# Minibinder recognition of a putative pre-16S rRNA nuclease

The target is a putative pre-16S rRNA nuclease from a Marinimicrobia bacterium.

Target sequence: MRLYMFLQEGKLVLSQVKSYLKSLKRNGMNDSRIMGIDYGTRKIGIAISDPLKIISYPYKTIDVKKTPDYISEIKKIITEKKIESIVVGYPITLSGNHSKQTEVTEKFINKIMSDLGIPVYKCDERLSSQEAKRYLKEQNIKTGHNKEKIDQMSASLILRQFLSTHYR

Starting binder: DEELPELLAGLSPDEQFDVANFAFQQQPPRLSPEYVERFRRYARDFLEENGPAGREYAEAMFRSIEVFAQ

Folding the sequences together gives this model.
Amino acid sequence: MRLYMFLQEGKLVLSQVKSYLKSLKRNGMNDSRIMGIDYGTRKIGIAISDPLKIISYPYKTIDVKKTPDYISEIKKIITEKKIESIVVGYPITLSGNHSKQTEVTEKFINKIMSDLGIPVYKCDERLSSQEAKRYLKEQNIKTGHNKEKIDQMSASLILRQFLSTHYR
Amino acid sequence: DEELPELLAGLSPDEQFDVANFAFQQQPPRLSPEYVERFRRYARDFLEENGPAGREYAEAMFRSIEVFAQ
């Protein structure tokens, strides 16, 4: 009932929503999802897709200091949300060289590939960060003080880029 | 709309969450403060209606507002 009212008020996209609903019902609505990860030594941003792999949304942020066993937390999400694969943002300099953050992220990727037993993909984080800055600029938001918002967007944008490339 | 109620029939909370987020992301949320507030209200109602089981989804909707709508 409340979902009906929300959708009716958003009339501009109603045909798209109805098409999505038909696809969701036809596709077996218990299908798997994809997880996006923005890894940091202090915080880990997690986004998940819908079952049709069309959208991404920010799901959770793990504070590494407060969660020493963050791998176990990721495993719980994988089980609960039926995650079939993981996409990790991979920081590469514009020249293609590795940075210290690249090395830290590579170690993280190797650890989760070893521990989780599901496919893990790398996604070029440069495009995600550029997209976040462009999006904020289009909304006429000054980017100088919006680094936190850019960081908050990262996991969701990493996953969105992956979905747009692999699941049109 | 005569088709929409039938399409919405029997949706689980997971499916309701996915549909609501899909709809939210199809709108230009940063350009319509009214639409953002309607989505925020929906998220609050989702939390109240589904209790602890819906908390994680409601929190994800609030995060989507922070990320996509400023």
């Amino acid at each position: 009932m409340r979902l009906y009212m929300f959708l009716q008020e958003g009339k501009l996209v109603l045909s798209q929503v109805k098409s999505y609903l038909k696809s969701l019902k036809r596709n077996g609505m218990n299908d798997s999802r994809i997880m996006g990860i923005d890894y940091g030594t202090r915080k880990i941003g997690i986004a998940i897709s819908d079952p049709l792999k069309i959208i991404s949304y920010p799901y959770k942020t793990i504070d590494v200091k407060k969660t020493p066993d963050y791998i176990s937390e990721i495993k719980k999400i994988i089980t609960e949300k039926k995650i079939e694969s993981i996409v990790v943002g991979y920081p590469i300099t514009l020249s293609g060289n590795h940075s210290k953050q690249t090395e830290v992220t590579e170690k993280f990727i190797n650890k989760i590939m070893s521990d989780l037993g599901i496919p893990v993909y790398k996604c070029d984080e440069r495009l995600s960060s550029q997209e976040a800055k462009r999006y904020l600029k289009e909304q006429n938001i000054k980017t100088g003080h919006n680094k936190e918002k850019i960081d908050q967007m990262s996991a969701s944008l990493i996953l969105r880029q992956f979905l747009s490339t692999h699941y049109r | 709309d005569e088709e929409l109620p039938e399409l919405l029939a029997g949706l689980s909370p997971d499916e309701q969450f996915d549909v609501a987020n899909f709809a939210f992301q199809q709108q230009p949320p940063r350009l319509s403060p009214e639409y953002v507030e309607r989505f925020r209200r929906y998220a609050r109602d989702f939390l109240e209606e589904n209790g602890p089981a819906g908390r994680e989804y409601a929190e994800a909707m609030f995060r989507s507002i922070e990320v996509f709508a400023q």

All structures and binding changes described here were computed, not observed in experiments.

## 1. E15->M + F22->V

With E15->M + F22->V, the binder was predicted to bind far less tightly than the template, the best design so far (here the starting one). Binder F22 had lain against target Q16, V17, Y20 and I55. The smaller valine kept Y20 and I55 but traded the others for D50 and I54, and the binder shifted. M15 still touched target L24, making the lost aromatic ring the likelier cause.

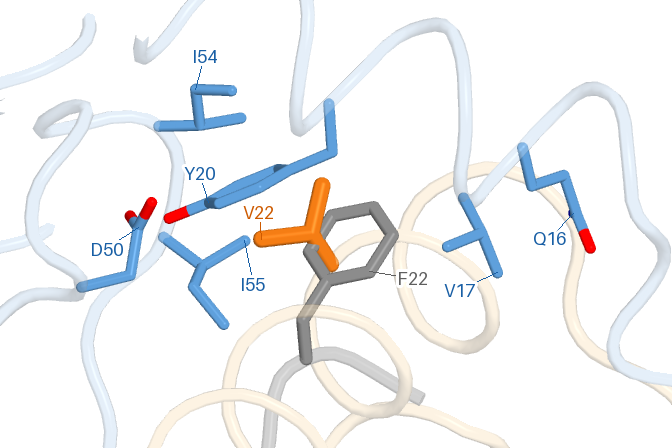
F22->V near target Q16, V17, Y20 and I55, with the old side chain gray, the new one orange and target residues blue. These views use one predicted model apiece and draw its polar contacts as dashes; some don't hold up in repeat predictions, and the text doesn't count them.

## 2. E3->W + Q16->F

E3->W + Q16->F on the binder sent predicted binding sharply down. E3 had formed salt bridges with target K18 and K22, which tryptophan could not replace, and W3 settled against target L14 instead. F16 lost the glutamine's contact with target L3, and the pose moved. Added hydrophobic bulk apparently did not compensate for the lost pairings.

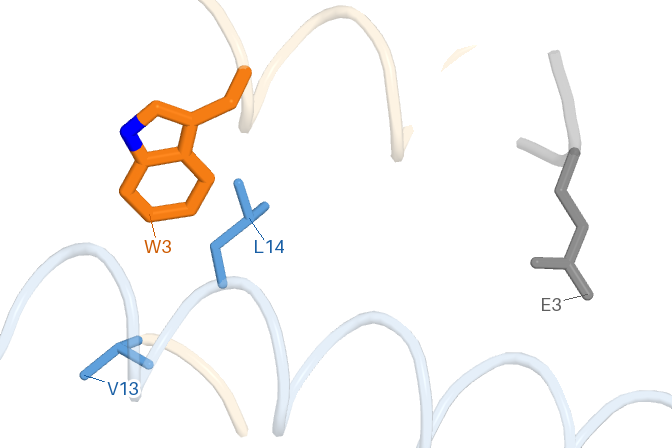
E3->W near target V13 and L14, with the old binder superposed on the new pose.

## 3. D1->L + E49->S + S64->G

The notable thing about D1->L + E49->S + S64->G was that it greatly weakened the modelled interaction. The mutant could not be placed reliably on the target. In the template, D1 had touched target L14 and paired with K18, while E49 and S64 only grazed the surface. Losing that charge pair may have mattered, as may putting a flexible glycine into helix 4.

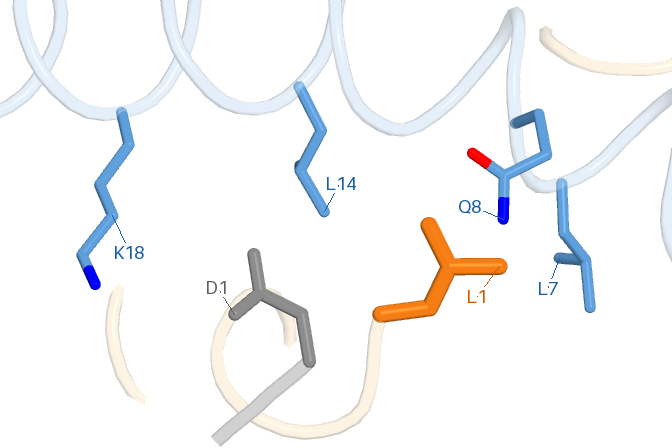
D1->L near target L7, Q8, L14 and K18.

## 4. L4->D + E49->R

Relative to the template, L4->D + E49->R lowered predicted affinity. Binder L4, in helix 1, had nestled among target Y4, L7, Q8 and L14. Aspartate, poorly suited to this largely nonpolar patch, made no lasting contact. R49 hydrogen-bonded to the backbone of target M1 but brought positive charge near target R2, so either mutation could have contributed.

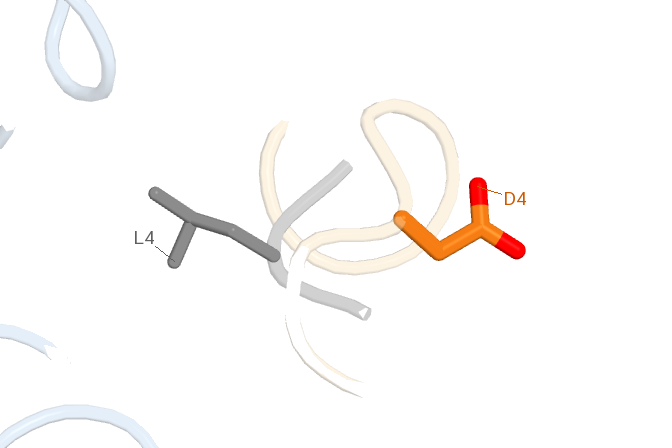
L4->D, with the old binder superposed on the new pose and no target residue near enough to draw.

## 5. E15->M + F22->I

With E15->M + F22->I, the modelled binder held the target much less tightly. No dependable pose emerged, so the new contacts were unknown. Like valine, isoleucine branches close to the backbone and may have been a poor substitute for the ring against target V17 and Y20. Both mutants also carried M15, however, leaving the cause unresolved.

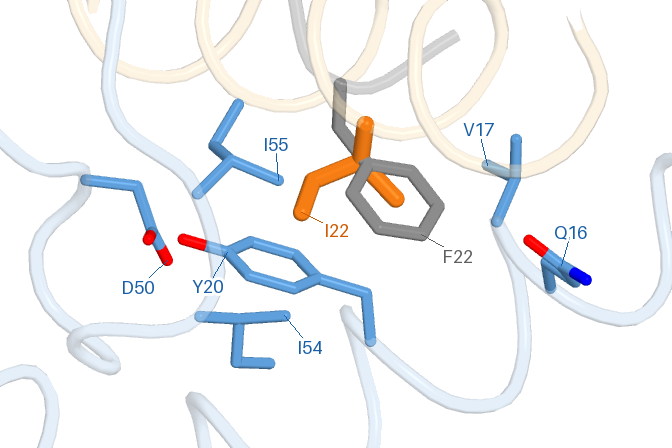
F22->I near target Q16, V17, Y20 and I55.

## 6. A20->L + Q27->E + A60->G

For A20->L + Q27->E + A60->G, computed binding fell below the template's. L20 gained packing on target F6, E27 remained marginal beside target L12 and V13, and G60 lost alanine's faint contact with target Y57 to Y59. Elsewhere, binder L4 and V19 both let go of target L7. The larger leucine may have disturbed that packing, or glycine may have loosened helix 4.

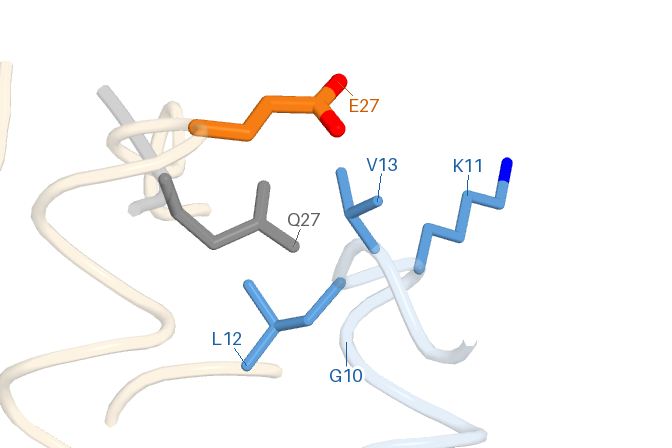
Q27->E beside target G10, K11, L12 and V13.

## 7. F68->Y + Q70->N

F68->Y + Q70->N left the predicted interaction essentially unchanged. F68 had rested on target P58, with a backbone hydrogen bond to Y135, whereas tyrosine only brushed target S56, S156 and R160. N70 gave up packing on target I141 but hydrogen-bonded to K149 through its backbone. The binder's C-terminal contacts thus seemed negotiable.

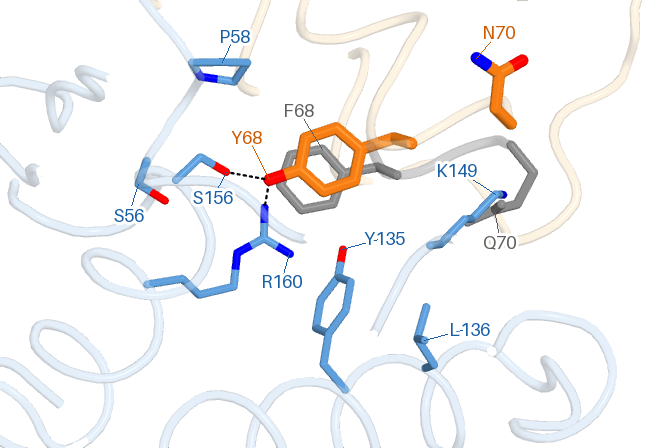
F68->Y + Q70->N near target P58, Y135, K149, S156 and R160.

## 8. L8->F + A60->L

Against the template, L8->F + A60->L reduced computed affinity. F8 touched the same target residues as leucine had (L3, Y4, L7 and L21), and L60 gained packing on target Y59. However, binder L4 and V19 lost target L7, and binder E3 lost its salt bridge to target K22. The ring may have crowded an already well-filled site.

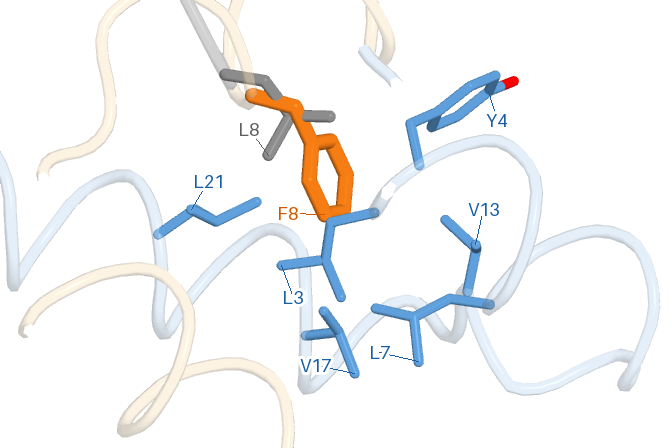
L8->F among target L3, Y4, L7 and L21.

## 9. E15->P + F22->L + E49->I

With E15->P + F22->L + E49->I, the binder was expected to bind far more weakly. L22 retained target Y20 and I55 but did not reach Q16 or V17. P15 lost target L24, and proline may also have strained helix 2. Packing between I49 and target R2 evidently did not offset these losses.

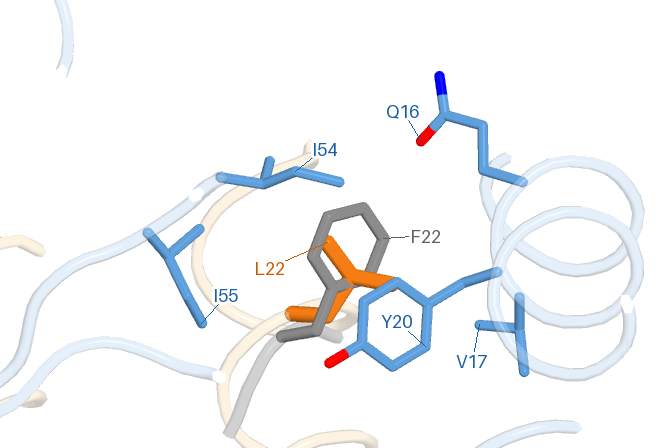
F22->L near target Q16, V17, Y20 and I55.

## 10. R63->I + V67->F

R63->I + V67->F kept predicted binding about level. I63 still touched target P58 and added K149, but lost arginine's hydrogen bond to the backbone of target Y59. F67 kept target M153 while exchanging P58 for L136, and binder E66 paired with target K149. Gains and losses along helix 4 may have cancelled.

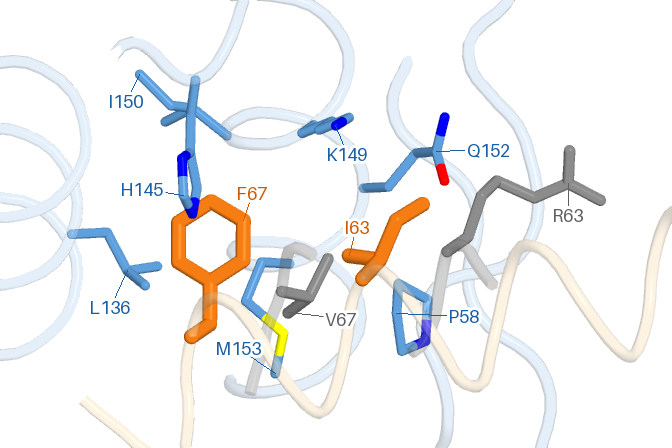
R63->I + V67->F near target P58, L136, K149 and M153.

## 11. Q16->H + F22->K

The effect of Q16->H + F22->K was to weaken the modelled interaction. H16 preserved the contact with target L3. K22 lay against target Y20 and I55, presumably using its hydrocarbon stem, but missed Q16 and V17. Incomplete coverage of this patch was again a plausible cause, this time with binder E15 intact.

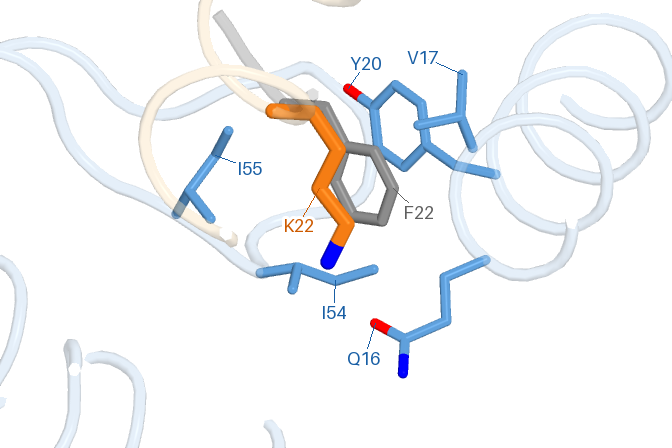
F22->K near target Q16, V17, Y20 and I55.

## 12. D18->Y + R30->V

Compared with the template, D18->Y + R30->V cut predicted affinity severely. The mutant's placement was too uncertain to assign contacts. D18 had formed a salt bridge with target R33 while touching P51, and loop residue R30 had leaned on target Q139. Replacing a compact counter-charge with a bulky neutral ring seemed the likelier problem, though it was not tested alone.

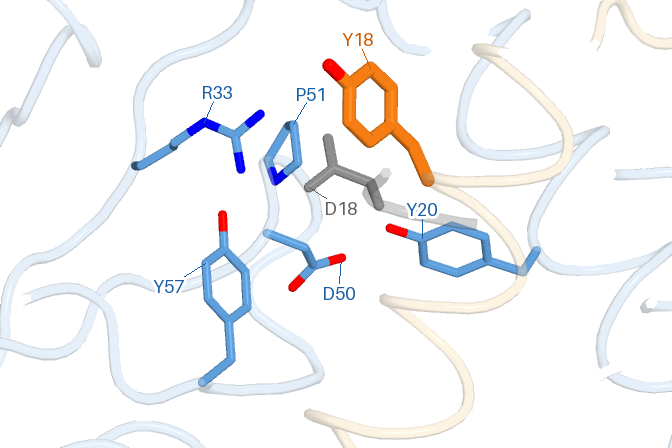
D18->Y near target Y20, R33, P51 and Y57, with the mutant superposed on the template's pose.

## 13. Q26->R + V67->A

With Q26->R + V67->A, the binder was predicted to bind about as tightly as before. R26 packed on target V13 as glutamine had, while A67 only skimmed target P58 and M153. Since mutants with either phenylalanine or alanine at position 67 held level, side-chain size there appeared to matter little.

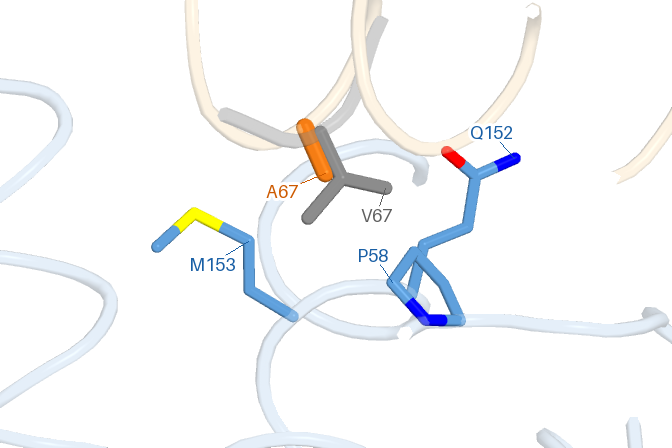
V67->A near target P58, Q152 and M153.

## 14. N21->M + Y42->F

N21->M + Y42->F moved computed binding up, and this mutant became the template. N21 in helix 2 had scarcely reached target I55 and Y57, but the longer, nonpolar methionine packed on both. F42 in helix 3 kept target R2 and L3 while losing F6, and binder V19 gained target L3. Better hydrophobic packing could explain the gain, though the two mutations' shares were unknown.

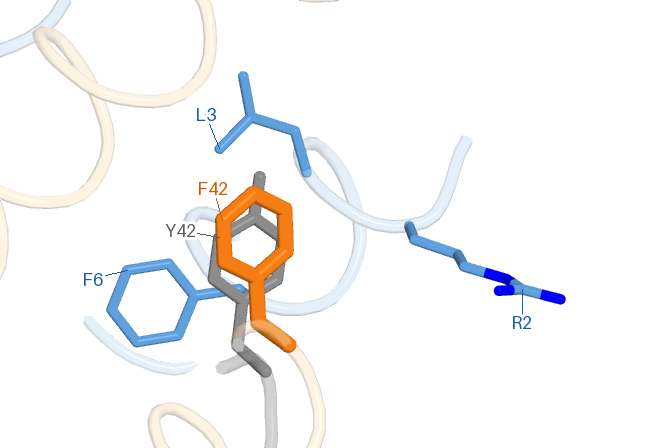
Y42->F near target R2, L3 and F6.

## 15. E15->Q + Q27->M + Y57->D

E15->Q + Q27->M + Y57->D strengthened the predicted interaction, and all three mutations were carried forward. Q15 and M27 kept their predecessors' contacts with target L24 and V13, respectively. Binder Y57 had hydrogen-bonded to target R33 and rested against K81. Aspartate instead hydrogen-bonded to target Y59 and formed a salt bridge with K81, which binder D14 also engaged. Charge complementarity probably helped, even though binder M21 lost target I55.

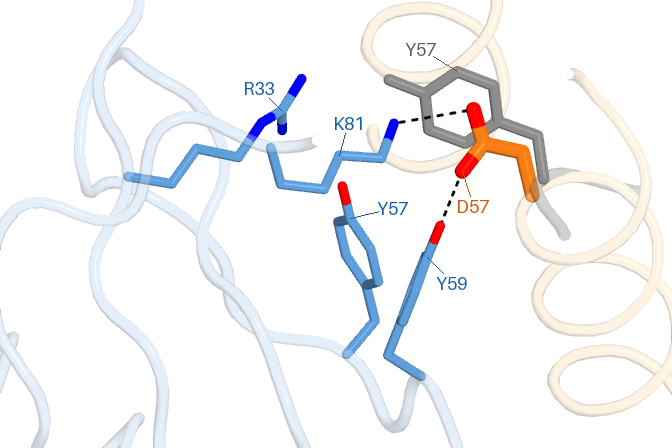
Binder Y57->D near target R33, Y57, Y59 and K81.

## 16. A20->G + E49->R + F68->L

With the new template as baseline, A20->G + E49->R + F68->L lowered modelled affinity. E49, which by now formed a salt bridge with target R2, gave way to a like charge, as in mutant 4. G20 remained marginal at target L3 and F6 but may have destabilized helix 2. L68 kept target M153 and swapped I141 for P58. Repulsion and added flexibility were both plausible causes.

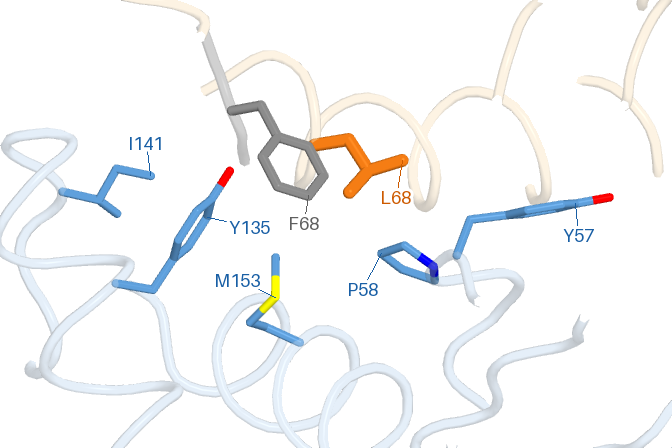
F68->L near target P58, Y135, I141 and M153.

## 17. P5->R + R38->S

With P5->R + R38->S, the binder was predicted to bind more tightly, and the mutant became the template. R5 stayed on target Y4. S38 still touched target F6 and E9, without arginine's hydrogen bond to the backbone of M5. These contacts did not explain the gain. Removing proline may have let helix 1 settle differently, since binder D1 gained target Y4 and binder L4 gained target Q8.

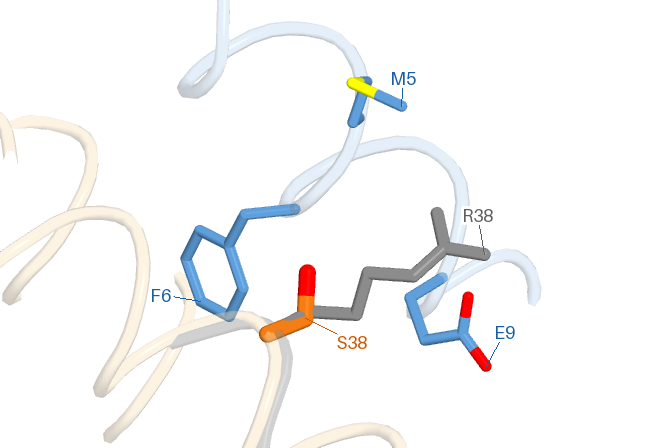
R38->S near target M5, F6 and E9.

## 18. F22->M + P28->L + E56->D

For F22->M + P28->L + E56->D, predicted binding was roughly flat, and the template was retained. Unlike the earlier replacements with a readable pose, M22 preserved the whole patch of target Q16, V17, Y20 and I55, suggesting that coverage mattered more than aromaticity. L28 loosened the contact with target Q139. D56 kept the salt bridge to target K60 and added one to K76.

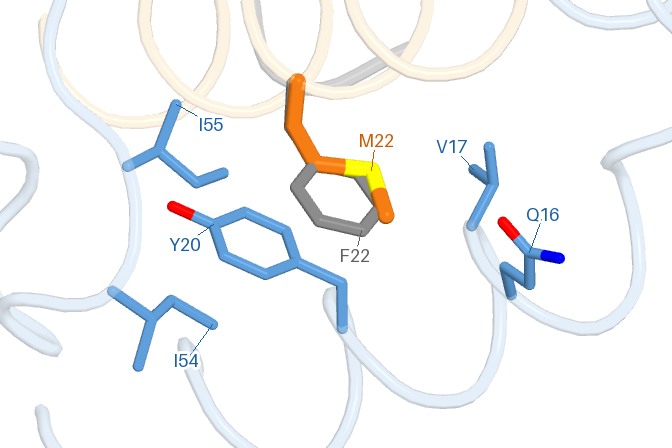
F22->M near target Q16, V17, Y20 and I55.

## 19. Q15->L + A23->L

Q15->L + A23->L weakened the computed interaction and was not kept. L23 reached beyond alanine's partner, target F6, to L7, V13 and V17, while L15 largely slipped off target L24. Binder D1, L4 and L11 lost contact with target Y4, Q8 and L21, respectively. Extra bulk at position 23 may have displaced these neighbours, although L15 could also have been responsible.

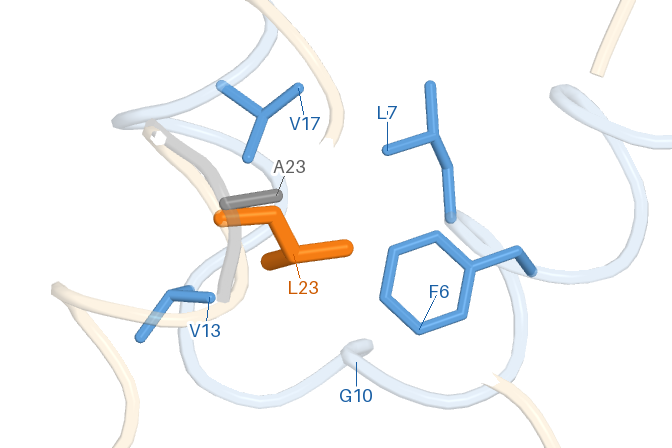
A23->L among target F6, L7, V13 and V17.

## The final design

Mutant 17 was the best overall, with a confidently modelled interface and far stronger predicted binding than the start. It carried P5->R + E15->Q + N21->M + Q27->M + R38->S + Y42->F + Y57->D.

Final binder: DEELRELLAGLSPDQQFDVAMFAFQQMPPRLSPEYVESFRRFARDFLEENGPAGREDAEAMFRSIEVFAQ

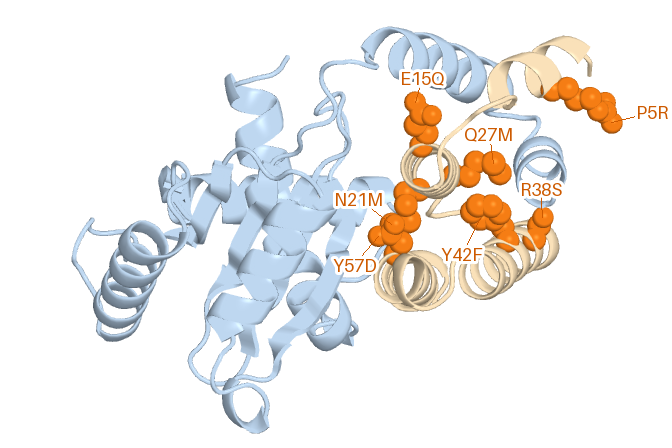
The final complex, with the target pale blue, the binder pale orange and side chains differing from the start as orange spheres.

## What the target wants

The predictions favored a close nonpolar fit to the target's N-terminal helices, supplied by binder L4, L7, L8, V19 and F42. Position 22 did best with phenylalanine or methionine spanning target Q16, V17, Y20 and I55. Methionine at 21 appeared to suit target Y57, and glutamate or glutamine at 15 suited target L24.

Around this core, the favored designs placed acids opposite basic target residues: binder D1 and E3 against K18 and K22, D18 against R33, D14 and D57 against K81, and an acid at 56 against K60. Binder positions 26, 63, 67 and 70 appeared more permissive.

The predictions argued against removing those acids, placing charge at position 4, putting arginine at 49 beside target R2, and introducing glycine or proline into helices. Larger side chains at 8, 20 and 23 also accompanied weaker predicted binding, even where they added contacts. Because every mutant combined mutations, these preferences remained inferences.